Q: The target is Natterin-3 from Termitoidae: MSGACWVGAAYGSVPEGAVHAGYDKDGGRLFVGRTFYESDIMPAKIVPNQGTAYVSYDGQEHPVMHYEVLCNVESLWKTARDGRVPPNALHVGCTKIGERLYVGRVSHDGTLTPGKVHPSHRVCYIPYDGLEIPFKEYEVLVTK

The starting minibinder is: NEEEKKERLRELMKLLEEGKITEEEIEELIELMAELIGHPAFKDYMSNMARTNPEVFKVTMQNHWRKLQ

Structure prediction before any mutation:
Amino acid sequence: MSGACWVGAAYGSVPEGAVHAGYDKDGGRLFVGRTFYESDIMPAKIVPNQGTAYVSYDGQEHPVMHYEVLCNVESLWKTARDGRVPPNALHVGCTKIGERLYVGRVSHDGTLTPGKVHPSHRVCYIPYDGLEIPFKEYEVLVTK
Amino acid sequence: NEEEKKERLRELMKLLEEGKITEEEIEELIELMAELIGHPAFKDYMSNMARTNPEVFKVTMQNHWRKLQ
């Protein structure tokens, strides 16, 4: 994944060039992030309007105040399912045992919410409304 | 050994908290913490954070250290 630019940020801030992921229910923009959480480096949903970011883990949505923002990369979203990712999918890190995690996105409850594709679990999880919600069908962030 | 690494980490974390840590000592801190945490991508992840946002790096490293104690 050389060429991807991850920039440290906090408290909902996003730097210039941040990759737009979607929209929250209030119409606020959501951005692509990552953070180290519970022994994994995983995707984060950055929510500037709330001054925070979130990860999904162990059935729950968790706020995280310090993270990295994906910036300055040409990318697009491709549909996928059942934990599969296309060859040029952007991975954000891995679990402690080395399984790669990828950036996904799901249309849910009037939002377009970024999440984490977990290949061995065969789903994309999103952090939403206090929960870690699994989806078998999702979009995957790929780099051009 | 692990106890020697933790002892050195305590010293480096004190320097970080006091704002007296050198660039060379930051690299040592990242290396030692990566060895204790054991995550294959931790070193590169923290090194990038130190470069792109030192204030976020400091708080993030402090949080990792607190959880190990």

A: All structures and binding effects discussed here are predicted by computer rather than measured in a laboratory.

Q: The first step mutates the binder from I to T at position 37 and H to I at position 64. What happens?

A: Predicted binding is essentially unchanged, so the starting design remains the parent sequence. In helix 2, I37 rests against the target's F36, whereas threonine only grazes target K96. Position 64, in helix 4, touches F36 with either side chain, and binder K67 gains a salt bridge to target E38.

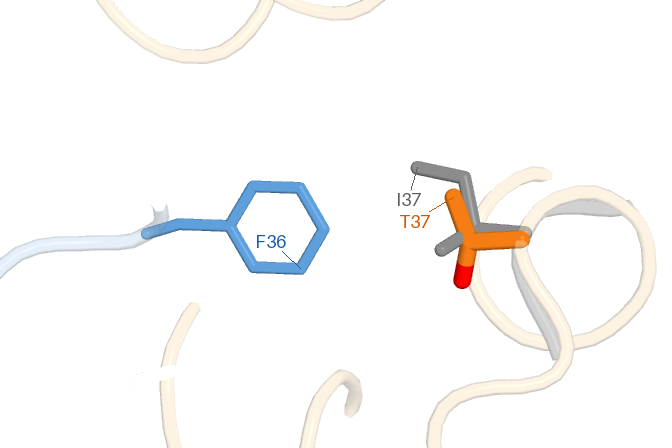
I to T at position 37 beside target F36, with the old side chain gray, the new one orange and target residues blue. In every panel, a dashed line is a polar contact in that particular model; the description keeps to bonds found in a majority of the models.

Q: What about H to M at position 39 with T to L at position 52?

A: Computed binding goes down sharply. Loop residue H39 lies against the target's F36, I41 and K96 and hydrogen-bonds to the backbone of C94 and T95. In helix 3, T52 touches target V7 and bonds to the G8 backbone. Both replacements are nonpolar, which may matter, but the variant cannot be placed reliably.

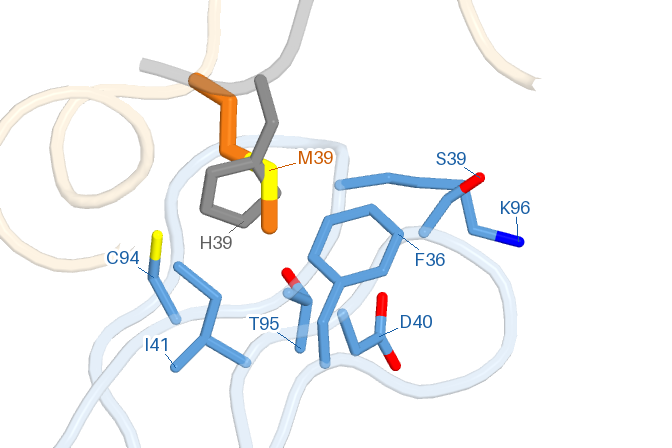
H to M at position 39, with target F36, I41 and C94 to K96.

Q: And I to T at position 37 alone?

A: It ranks far worse. The smaller, more polar threonine again loses target F36, and binder H39 gains contact with target S39 but drops its bond to T95. This suggests that isoleucine at 64 offset the damage in the first step.

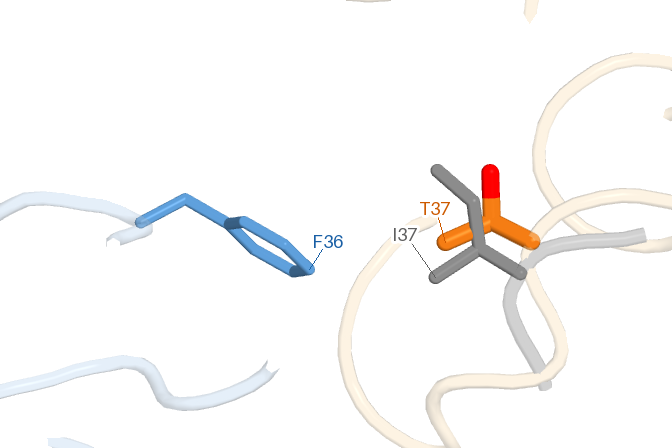
I to T at position 37, with target F36.

Q: What does N to Q at position 48 do?

A: It is predicted to weaken binding greatly. From helix 3, N48 hydrogen-bonds to the target's E68 and W6 backbone. Glutamine offers the same amide on a longer arm and may overshoot those partners, though its placement is uncertain.

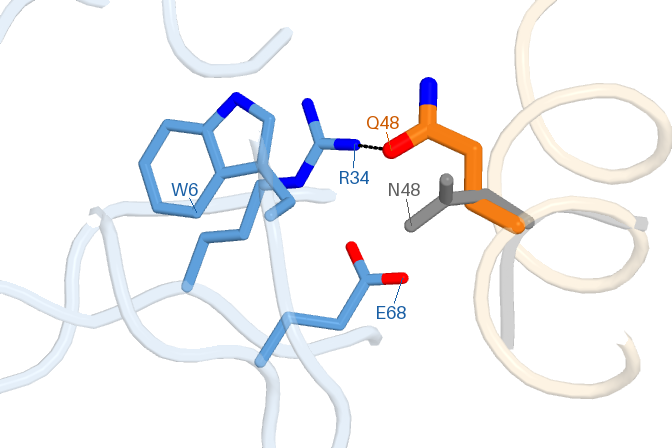
N to Q at position 48, with target W6, R34 and E68.

Q: How does F to A at position 42 fare with M to V at position 49?

A: The variant is expected to be a much weaker binder. These helix 3 positions still touch the target's F36 and E68, respectively, and binder P40 now leans on target K96. Smaller side chains probably bury less surface, but neither mutation can be blamed individually.

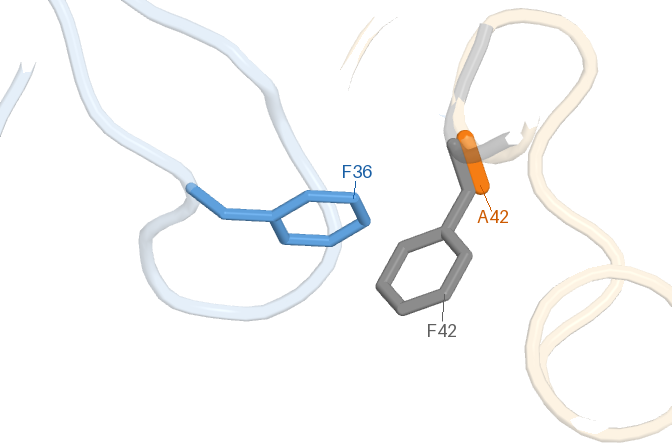
F to A at position 42, with target F36.

Q: What about I to S at position 37?

A: Predicted binding is greatly reduced. Serine makes no lasting contact with the target. Together with the threonine result, this suggests that position 37 needs nonpolar bulk to reach the ring of target F36.

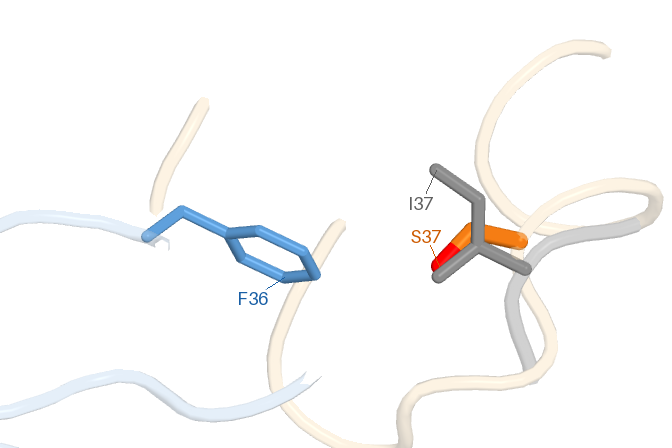
I to S at position 37, with target F36.

Q: And V to A at position 56?

A: This ranks far worse than the parent sequence. V56, in helix 4, nestles against the target's G8, A9 and H66. Alanine may leave a gap over that shallow surface, although no dependable binding arrangement emerges to show it.

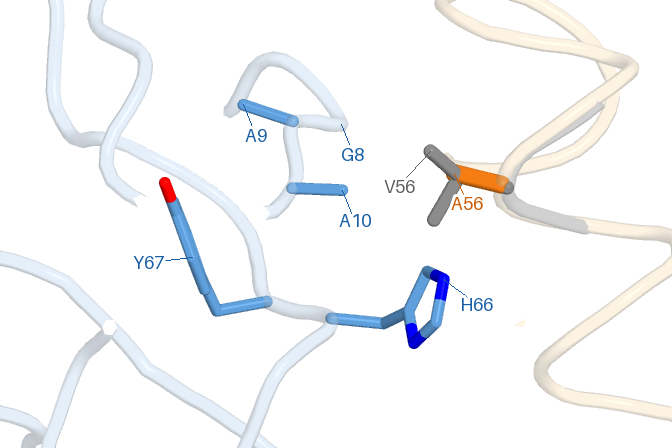
V to A at position 56, with target G8 to A10, H66 and Y67.

Q: What follows from P to N at position 40 and F to V at position 42?

A: Computed binding goes down steeply, and the binder's position becomes uncertain. P40 only brushes target C94 to K96, but proline may stiffen its loop, while F42 supplies an aromatic ring against target F36. Either loss could be responsible.

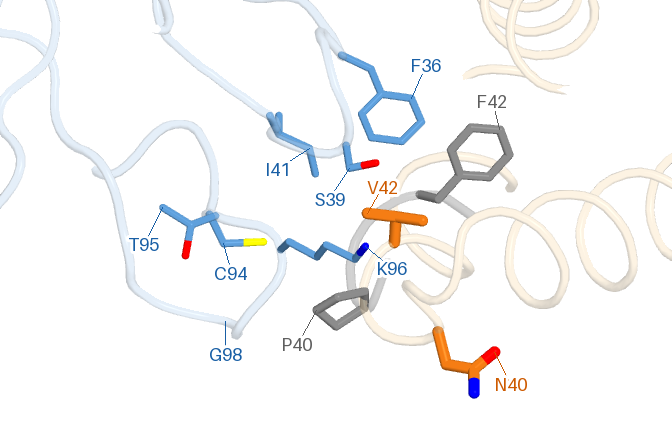
F to V at position 42 and P to N at position 40, with target F36, I41 and C94 to K96.

Q: How about H to W at position 39 with M to T at position 49?

A: A much weaker binder is expected. Tryptophan might crowd the site by target C94 and T95, and threonine has less reach than methionine toward target E68. Without a trustworthy model of the complex, both explanations are tentative.

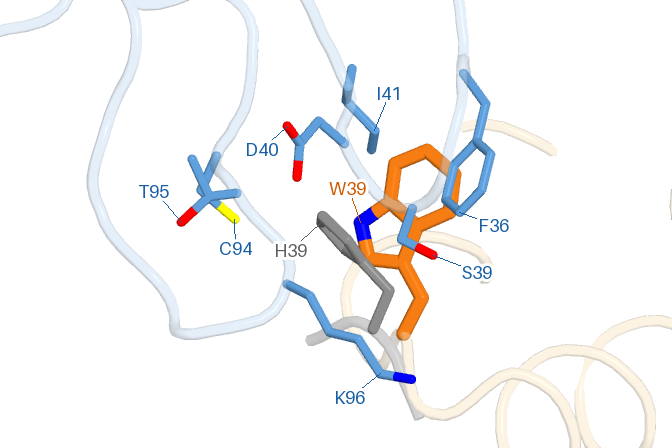
H to W at position 39, overlaid on the parent's pose, with target F36, I41 and C94 to K96.

Q: And N to A at position 48 with T to I at position 52?

A: The pair is predicted to weaken binding severely. Neither new side chain can form the hydrogen bonds that N48 and T52 make to the target's W6, E68 and G8. That is a plausible cause, though the new contacts cannot be determined.

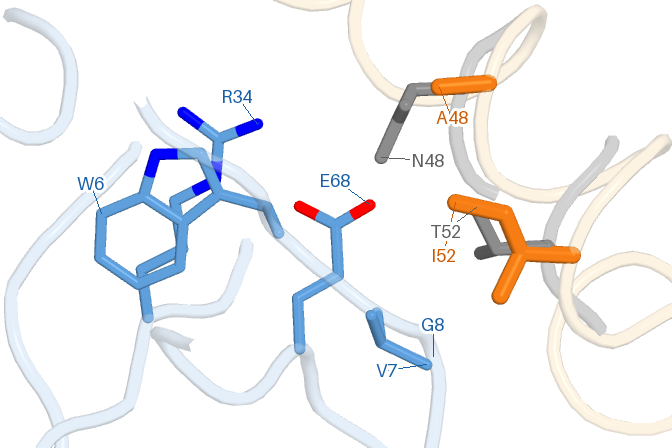
T to I at position 52 and N to A at position 48, overlaid on the parent's pose, with target W6 to G8, R34 and E68.

Q: What happens with Y to H at position 45 and N to F at position 53?

A: Predicted binding is heavily reduced, with no reliable fit. Y45, in helix 3, spans the target's R34 to F36, I41 and E68 and bonds to the F36 backbone. Loop residue N53 bonds to the target's G8 backbone. Histidine may fall short, and phenylalanine lacks a polar group, but their effects cannot be separated.

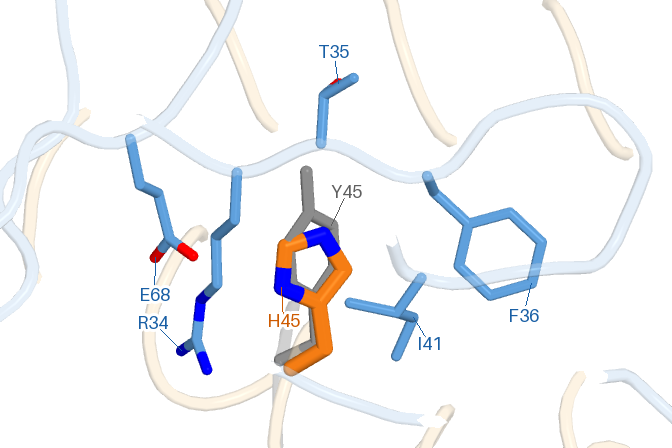
Y to H at position 45, with target R34 to F36, I41 and E68.

Q: What about H to N at position 39 and N to E at position 63?

A: Computed binding goes up, and this becomes the parent sequence. N39 still touches target F36 but exchanges the bonds to C94 and T95 for one to the target's S39 backbone. In helix 4, E63 hydrogen-bonds to target H66, where asparagine had no steady partner. Binder Y45 switches its bond from target F36 to T35, and the M49 backbone gains one to target E68. A compact amide and a longer, acidic side chain seem to suit these sites, but either could account for the gain.

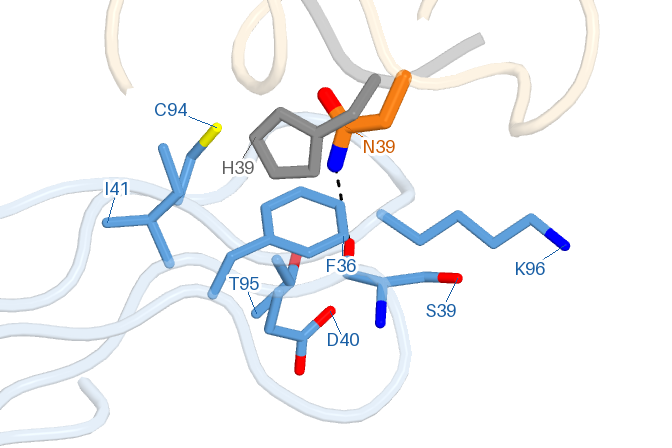
H to N at position 39, with target F36, S39, I41 and C94 to K96.

Q: On that parent, what does T to V at position 52 do?

A: It ranks far worse and yields no convincing placement. Valine has nearly threonine's shape, with a methyl replacing the hydroxyl, so the hydrogen bond to the target's G8 backbone is probably what matters.

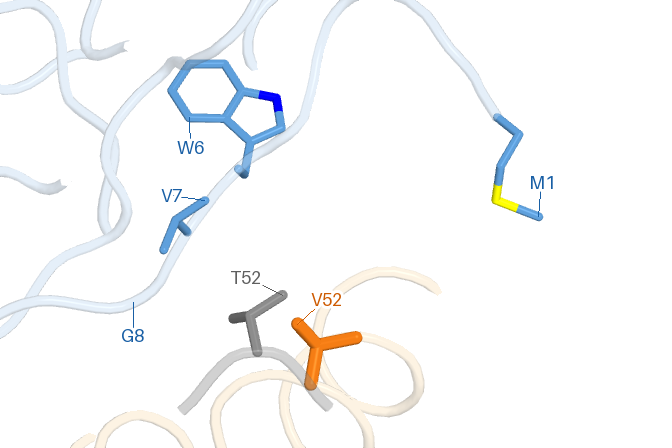
T to V at position 52, with target W6 to G8.

Q: And H to I at position 64 by itself?

A: Predicted binding is improved, so this mutation joins the parent sequence. Both residues touch target F36, but nonpolar isoleucine may suit the ring better. Binder N39 leaves F36 and bonds to the backbone of target C94 and T95, while P40 settles against C94. Contacts with target I41 and T35 loosen, as binder A41 loses the former and Y45 its bond to the latter.

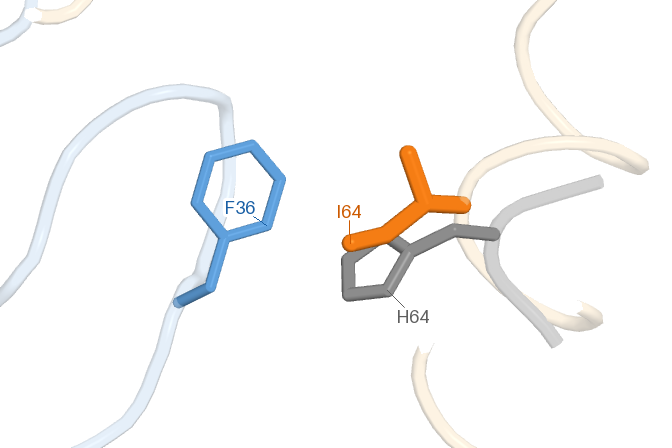
H to I at position 64, with target F36.

Q: What about M to I at position 49 with T to S at position 52?

A: The variant ranks worse, so neither is kept. I49 still touches target E68 but loses the backbone hydrogen bond, and binder Y45 loses contact with E68 too. Serine keeps the bond to target G8 but lets go of V7. Retaining the hydroxyl may explain why the drop is milder than with valine.

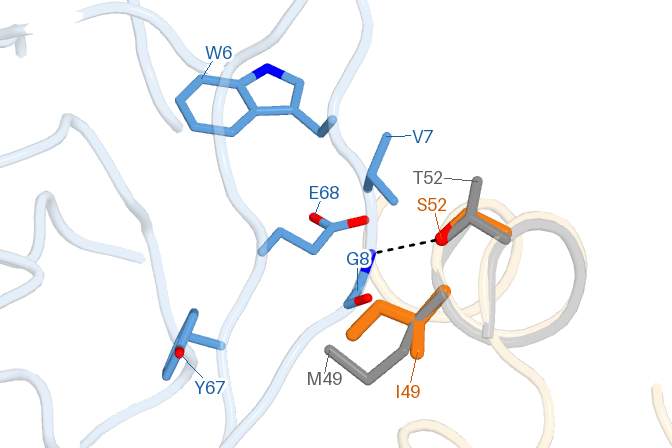
T to S at position 52 and M to I at position 49, with target W6 to G8, Y67 and E68.

Q: And M to I at position 13?

A: Predicted binding is about the same, and the parent sequence stays. Neither side chain makes steady contact with the target from this helix 1 position.

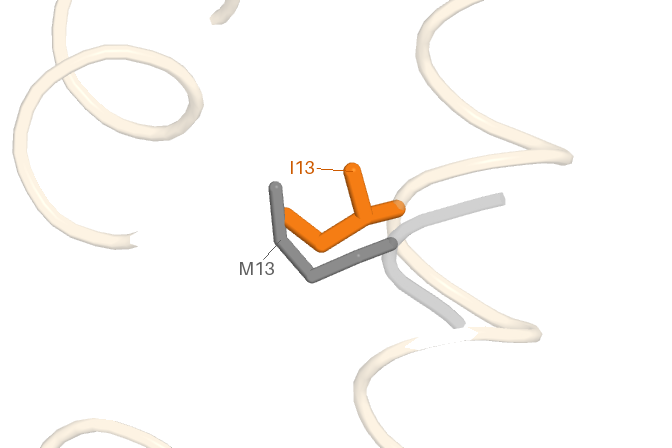
M to I at position 13, with no target residue close enough to draw.

Q: Which design is best overall?

A: The one combining H to N at position 39, N to E at position 63 and H to I at position 64. It ranks far better than the start, and its interface is predicted with confidence.

Its sequence is: NEEEKKERLRELMKLLEEGKITEEEIEELIELMAELIGNPAFKDYMSNMARTNPEVFKVTMQEIWRKLQ

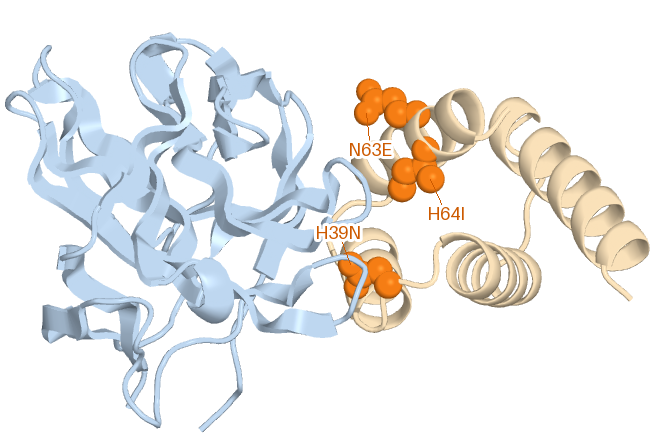
The final complex, with the target pale blue, the binder pale orange and side chains that differ from the start as orange spheres.

Q: What does this target want from a binder?

A: The predictions favor surrounding target F36 with nonpolar bulk from binder I37, F42 and I64, with Y45 stretching across to target E68. They favor compact polar side chains facing the target's backbone: N39 at S39, C94 and T95, N48 at W6, and T52 and N53 at G8. Binder M49 lies against target E68, while V56, V59 and the acidic E63 gather around target H66.

They disfavor small polar residues at binder position 37, lengthening N48, removing the hydroxyl of T52 and shrinking V56. Replacing P40, F42, Y45, M49 or N53, or putting a large nonpolar residue at 39, also looks risky, although that evidence comes only from paired mutations.